The surface this nanobody covers is built mostly from helices, with a little β-sheet and loop alongside, and it mixes aromatic and other nonpolar side chains with glutamines and acidic residues. It belongs to an ABM domain-containing protein.

The target sequence is: MSEPIVFISHHRVKPGKAEELKPLIAEIWSAMKTEKPRTLMNLAYVNEEGTEVAFMHAFADIEAMQLHWQGADERAQQAYEYIEPIRFEIYGAAGEQIVGGMRAEAAGGGATLTLWSEFVGGFLRLAPG

The starting nanobody is: QVQLQESGGGLVQAGSSLRLACAATGSFLGIESMGWYRQAPGKQRGMVAIINYLGSTNYADSVKGRFTISRDNAKNTVYLQMNSLKPEDTATYYCHAKLFGPFRKKREDYDYWGQGTQVTVSS

All structures and outcomes here are predictions from a structural model, plausible but unverified by experiment. Residues are numbered sequentially along each chain, not by an antibody scheme. Each round makes substitutions in the parent sequence, meaning the best binder so far.

Q: In round 1, is the variant with Leu29 to Val and Arg104 to Asn predicted to bind better than, worse than, or the same as the parent sequence?

A: Far worse. In the parent, Leu29 of CDR1 nestles against the target's Trp69, Gly101, Met102 and Glu105, while Arg104 of CDR3 forms a salt bridge with that glutamate. Valine is shorter and asparagine uncharged, so either could be responsible, but the variant has no reliable pose to inspect.

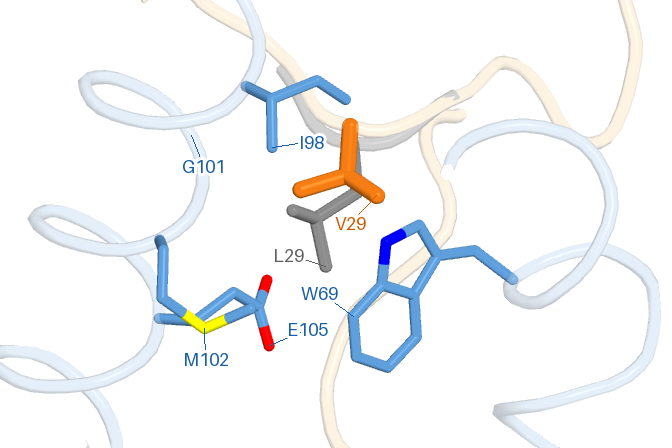
Leu29 (gray) to Val (orange), overlaid on the parent's pose, with target Trp69, Met102 and Glu105 in blue. Only one of the repeated predictions is pictured each time, with dashes for its possible hydrogen bonds; the discussion ignores those that don't recur across predictions.

Q: Is predicted binding diminished in round 2 by Leu29 to Trp, Tyr53 to Thr, Arg104 to His and Lys105 to Tyr?

A: Yes, greatly diminished, and the binder's placement becomes uncertain. The parent's Tyr53, in CDR2, rests on target Gln70, and its Lys105 makes a backbone hydrogen bond with target Gly108. Tryptophan may crowd the leucine's site, and mostly neutral histidine is a doubtful salt-bridge partner.

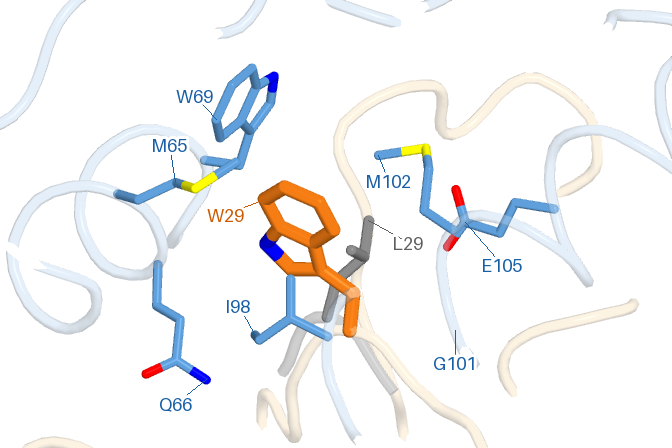
Leu29 to Trp, with target Gln66, Trp69 and Met102.

Q: What happens to predicted affinity when round 3 introduces Tyr53 to Asn, Gly101 to Asp, Pro102 to Lys and Phe103 to Tyr?

A: It falls sharply, with no dependable complex. The parent's Gly101 hydrogen-bonds through its backbone to target Asp73, so an aspartate here may be repelled. Lysine also brings charge to where the binder's Pro102 meets the target's nonpolar Trp69 and Ala72.

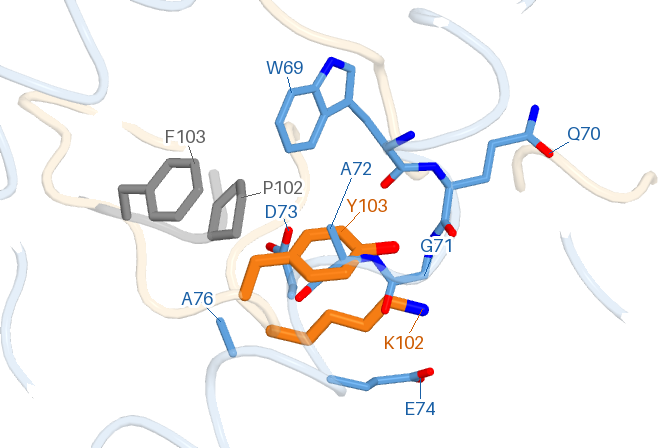
Phe103 to Tyr and Pro102 to Lys, overlaid on the parent's pose near target Trp69, Ala72 and Asp73.

Q: Is the interaction likely to be reinforced in round 4 by Gly26 to Asn, Phe28 to Leu, Leu29 to Trp and Leu99 to His?

A: No, it is predicted to be badly undermined. The parent's Gly26 and Leu99 only graze the target, whereas its Phe28 lies against target Gln97 and holds it with backbone hydrogen bonds. Reshaping Phe28 and neighbouring Leu29 seems the likelier cause, though no trustworthy pose confirms it.

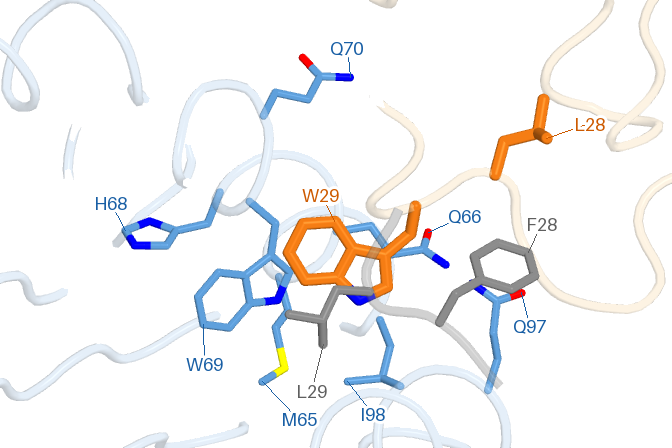
Leu29 to Trp and Phe28 to Leu, overlaid on the parent's pose near target Trp69 and Gln97.

Q: Might the round 5 variant, with Tyr53 to Ser, Phe100 to Gln, Gly101 to Arg and Asp109 to Glu, be expected to bind more poorly?

A: Yes, much poorer binding is expected, with no settled arrangement. The parent's Asp109 has no steady partner on the target, but its Phe100 spreads across target Trp69, Gln70 and Asp73. Polar glutamine probably cannot replace that aromatic face.

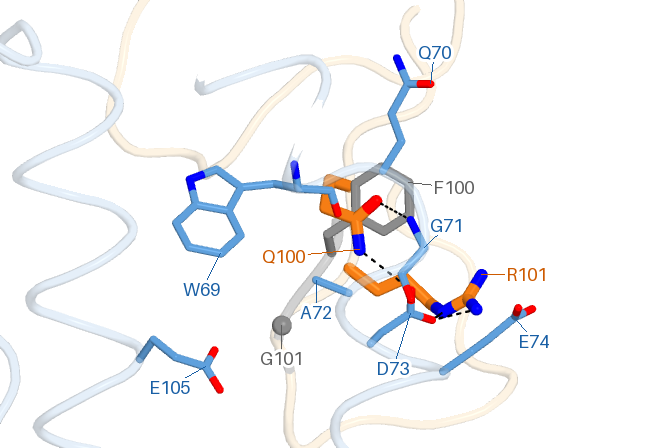
Phe100 to Gln and Gly101 to Arg, with target Trp69, Gln70 and Asp73.

Q: In round 6, do Leu29 to Tyr and Phe100 to Leu make predicted binding better, worse or the same?

A: Far worse, and the model cannot place the binder with confidence. Both original residues touch target Trp69. One grows and the other shrinks, suggesting that shape matters here as well as hydrophobicity.

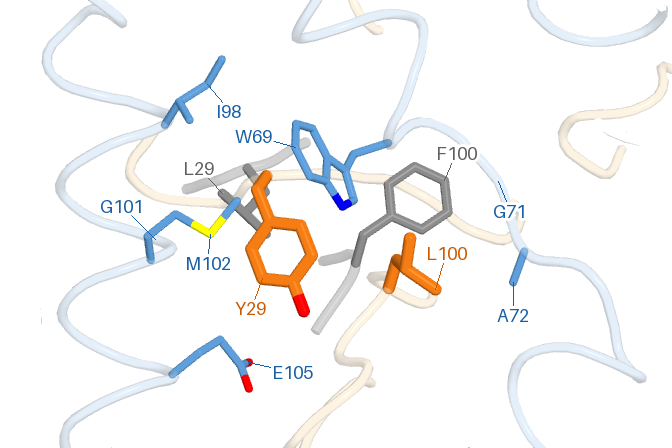
Leu29 to Tyr and Phe100 to Leu, with target Trp69, Ala72 and Met102.

Q: Is predicted binding diminished in round 7 by Phe28 to Met, Tyr53 to Phe, Gly101 to Lys and Pro102 to Asp?

A: Yes, severely. The parent's glycine and proline lie by target Trp69, Ala72 and Asp73, and such a pair often shapes a tight turn. Charged replacements may distort the loop, although without a credible pose this remains a guess.

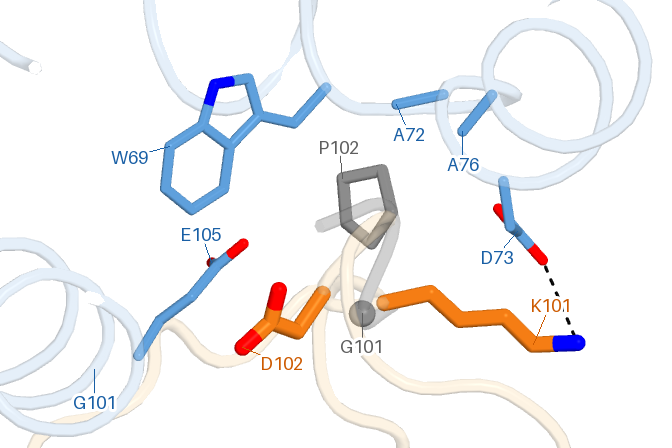
Pro102 to Asp and Gly101 to Lys, with target Trp69, Ala72 and Asp73.

Q: What happens to predicted affinity when round 8 introduces Tyr53 to Trp and Leu99 to Ile?

A: It holds roughly steady. Tryptophan keeps the contact with target Gln70 and extends to Gly71, while isoleucine gives up a faint touch on target Asp73. The binder's Phe103 also reaches target Tyr80. The added contacts bring no clear benefit, and the starting design remains the parent sequence.

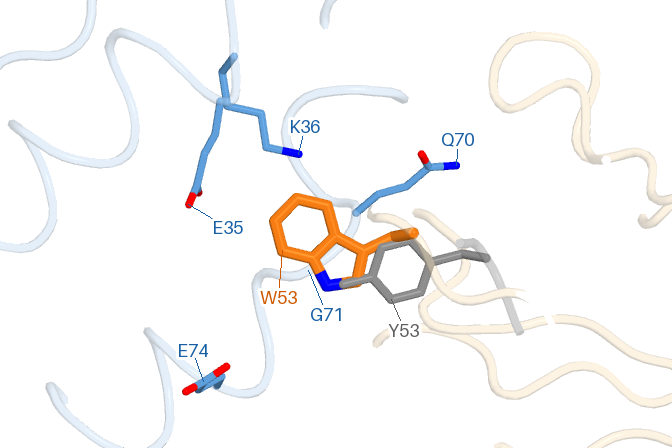
Tyr53 to Trp, with target Gln70 and Gly71.

Q: Is the interaction likely to be reinforced in round 9 by Ser27 to Tyr, Tyr53 to Asn, Arg104 to Phe and Lys105 to Val?

A: No, the model has it heavily undermined, with no convincing pose. Two positive charges disappear, including the partner of target Glu105. Tyrosine may also be too bulky where the binder's Ser27 sits against target Gly100.

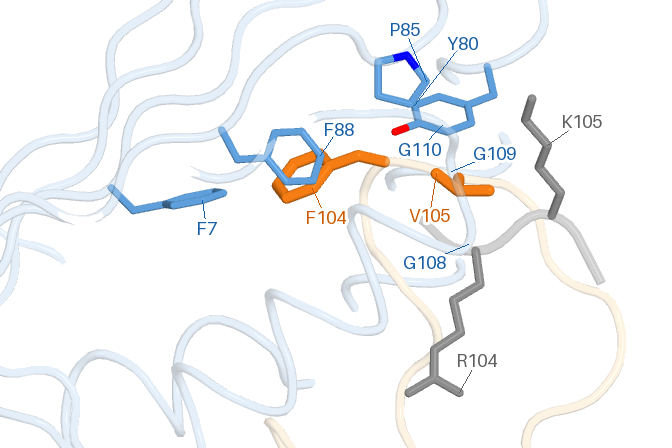
Arg104 to Phe and Lys105 to Val, overlaid on the parent's pose near target Tyr80, Phe88 and Gly108.

Q: Might the round 10 variant, with Ser27 to Gly, Pro102 to Leu, Phe103 to Tyr and Lys105 to Arg, be expected to bind more poorly?

A: No; it is predicted to bind better. The CDR3 residues trade jobs. Leu102 keeps proline's contact with target Trp69 and takes over contacts with target Met102 and Glu105 from the old Phe103, while Tyr103 only brushes the surface. Where lysine bonded to the backbone of target Gly108, Arg105 lies along target Ala104 and Gly108 and forms a salt bridge with Glu105.

The binder's Arg104 turns to target Glu84, its Tyr110 gains a hydrogen bond to target Glu105, and its Gly27 touches only lightly. No single substitution can take the credit, and all four enter the new parent sequence.

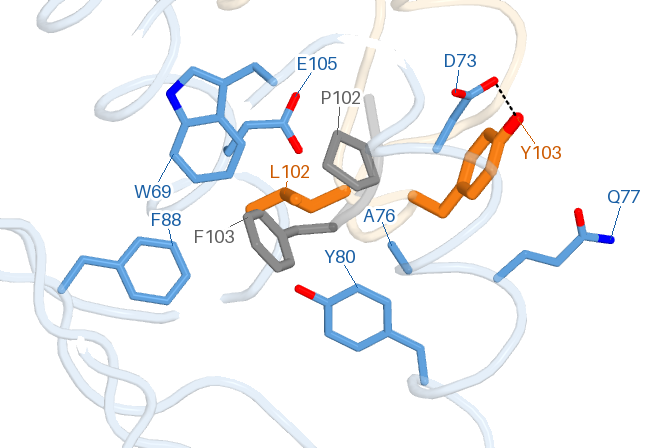
Phe103 to Tyr and Pro102 to Leu, overlaid in the variant's pose near target Trp69, Tyr80 and Glu105.

Q: In round 11, is the variant with Tyr53 to Phe, Leu99 to Glu, Leu102 to Pro and Tyr110 to Ala better, worse or the same in predicted binding?

A: Far worse, and the pose shifts. Glu99 puts a negative charge near target Glu105, just as alanine removes tyrosine's hydrogen bond to it. Proline also surrenders leucine's hold on target Met102 and Glu105. Poorer engagement of that glutamate is a plausible common thread, even though the binder's Arg104 pairs with it again.

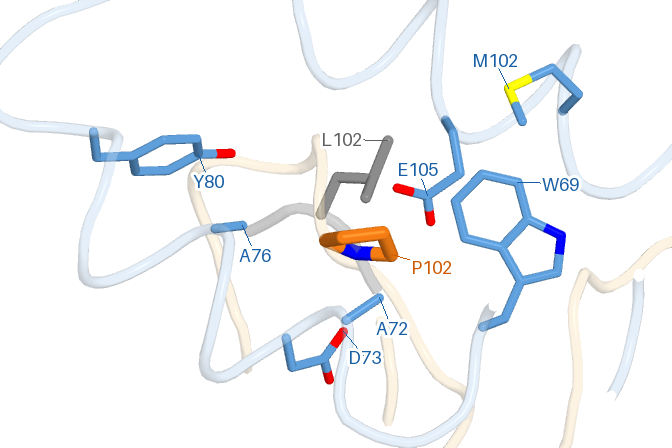
Leu102 to Pro, with target Trp69, Ala72, Met102 and Glu105.

Q: Is predicted binding diminished in round 12 by Gly27 to Ser, Tyr53 to Ser, Gly101 to Arg and Arg105 to Lys?

A: Yes, diminished. This is despite a hydrogen bond from Ser53 to target Gln70 and a salt bridge from Arg101 to target Asp73. Lys105 scarcely reaches the target, leaving Glu105 to pair with the binder's Arg104, and the binder's Leu102 loses its backbone bond to that glutamate. The new polar contacts apparently do not repay the losses.

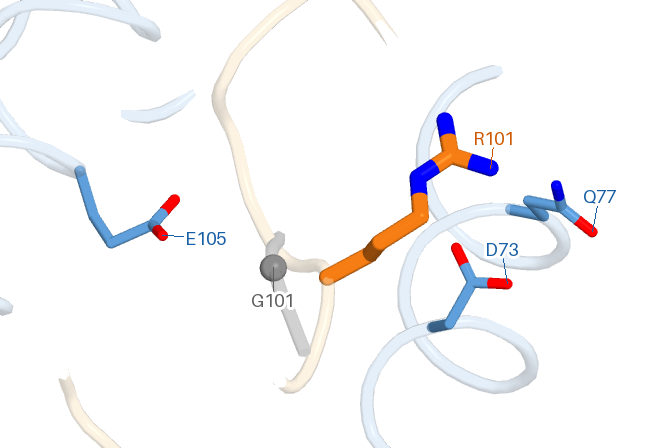
Gly101 to Arg, with target Asp73, Gln77 and Glu105.

Q: What happens to predicted affinity when round 13 introduces Gly27 to Asp, Phe28 to Trp, Phe100 to Leu and Tyr103 to Phe?

A: It falls steeply. Target Gln97 loses hydrogen bonds from the backbone of binder residue 28 and from framework Asn76, and Leu100 no longer covers target Gln70. These losses may outweigh the new packing of Phe103 against target Tyr80, Pro85 and Phe88.

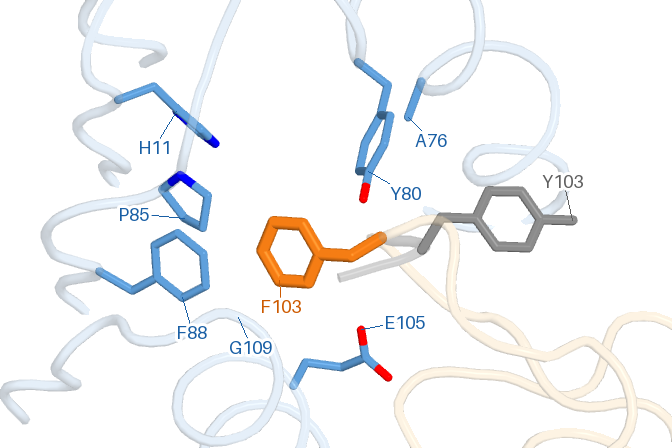
Tyr103 to Phe, with target Tyr80, Pro85 and Phe88.

Q: Is the interaction likely to be reinforced in round 14 by Gly27 to Leu, Tyr53 to Phe, Phe100 to Thr and Tyr103 to Asp?

A: No, it is expected to be greatly undermined, and no reliable complex emerges. Threonine removes the ring that lies on target Trp69, and aspartate may be repelled by target Glu105, which the parent's Tyr103 skims.

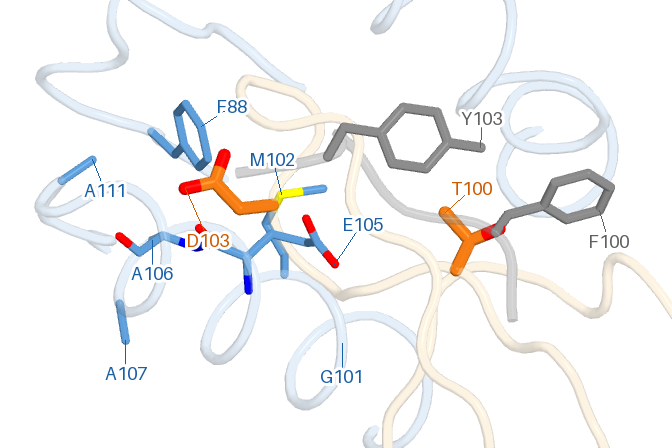
Tyr103 to Asp and Phe100 to Thr, overlaid on the parent's pose near target Phe88, Met102 and Glu105.

Q: Might the round 15 variant, with Tyr53 to Gln and Leu102 to Phe, be expected to bind more poorly?

A: Yes, far poorer binding is expected. Gln53 keeps little of tyrosine's contact with target Gln70. Phe102 stays on target Trp69 but faces Ala72 and Ala76 instead of Met102, perhaps because it does not fit leucine's niche. The binder's Arg105 loses its salt bridge, and a new one from its Arg107 to target Asp73 does not appear to compensate.

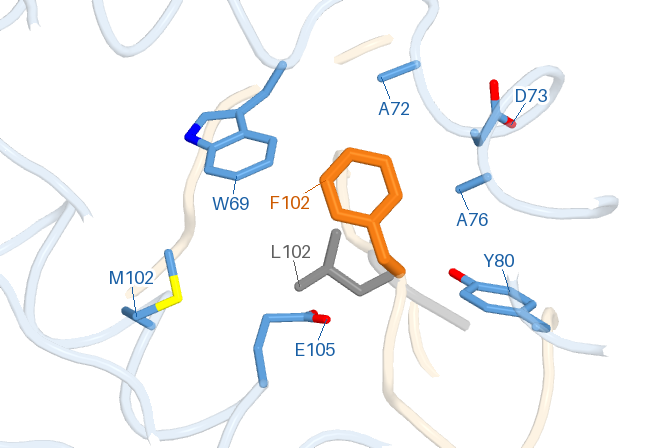
Leu102 to Phe, with target Trp69, Ala72, Ala76 and Met102.

Q: In round 16, do Arg104 to Tyr and Tyr110 to Gly leave predicted binding better, worse or the same?

A: Far worse. Tyr104 exchanges arginine's salt bridge with target Glu84 for contact with target Tyr80 and a hydrogen bond to the backbone of target Ile83. Gly110 abandons both the packing and the hydrogen bond at target Glu105. Either change could be costly on this evidence alone.

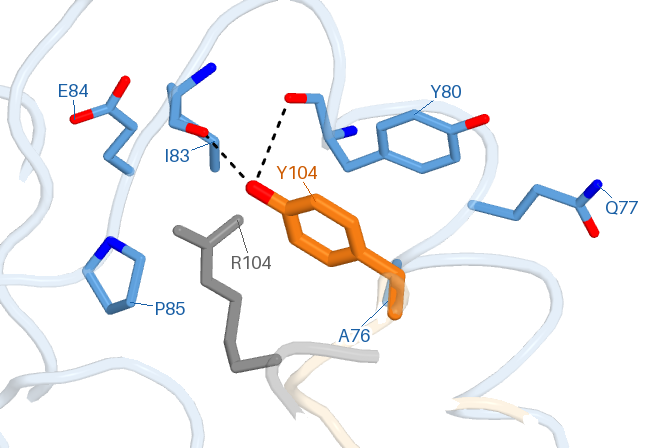
Arg104 to Tyr, overlaid in the variant's pose near target Tyr80, Ile83 and Glu84.

Q: Is predicted binding diminished in round 17 by Tyr53 to Leu and Arg104 to Tyr?

A: No; it is enhanced. Leu53 preserves the contact with target Gln70. Tyr104 again gives up target Glu84, but now settles among the target's Tyr80, Pro85, Phe88 and Gly109, hydrogen-bonding to target His11 and, through its backbone, to target Glu105. A ring with a polar tip seems well suited to a nonpolar patch bordered by histidine.

Both substitutions are kept. Since round 16 shares Tyr104, the loss of Tyr110 looks the likelier fault there, although Leu53 may also help here.

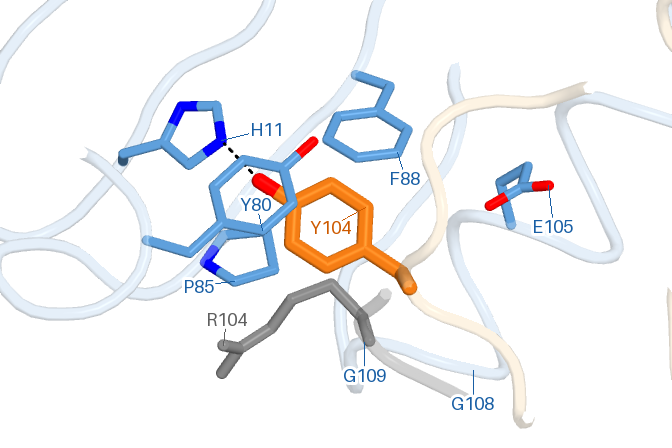
Arg104 to Tyr, with target His11, Tyr80, Pro85 and Phe88.

The round 17 design is the best overall and is predicted to bind far better than the start. It carries Ser27 to Gly, Tyr53 to Leu, Pro102 to Leu, Phe103 to Tyr, Arg104 to Tyr and Lys105 to Arg.

Its sequence is: QVQLQESGGGLVQAGSSLRLACAATGGFLGIESMGWYRQAPGKQRGMVAIINLLGSTNYADSVKGRFTISRDNAKNTVYLQMNSLKPEDTATYYCHAKLFGLYYRKREDYDYWGQGTQVTVSS

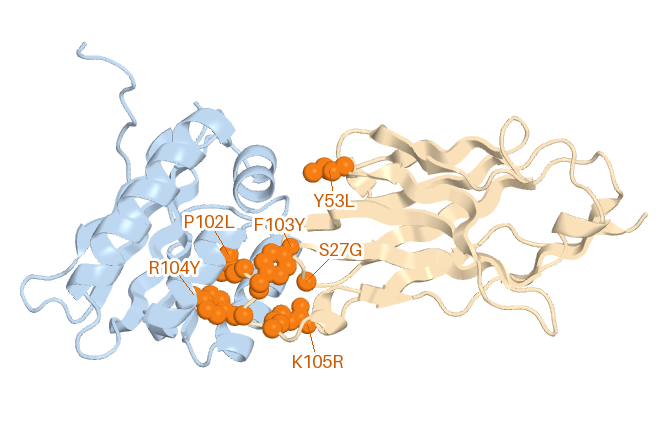
The whole final complex, with the target pale blue, the binder pale orange and the side chains that differ from the start as orange spheres.

The predictions favor a binder that surrounds target Trp69 with well-fitted nonpolar side chains: leucine at 29, phenylalanine at 100 and leucine at 102. On one side, the binder's Phe28 and Asn76 hold target Gln97. On another, tyrosine at 104 covers the target's Tyr80, Pro85 and Phe88 and reaches its His11. Target Glu105 is the polar hub, met by the CDR3 backbone, by tyrosine at 110 and by arginine at 105, which in the final design rests against it. Binder position 53 seems more tolerant, accepting leucine, tyrosine or tryptophan against target Gln70.

The predictions disfavor resizing binder residues 28, 29 or 100, placing phenylalanine at 102, stripping the side chain from 110, or bringing acidic residues near target Asp73 and Glu105. Because these substitutions always arrive alongside others, each warning is an inference. Across the rounds, a close fit that preserves the main hydrogen bonds appears to count for more than an extra salt bridge.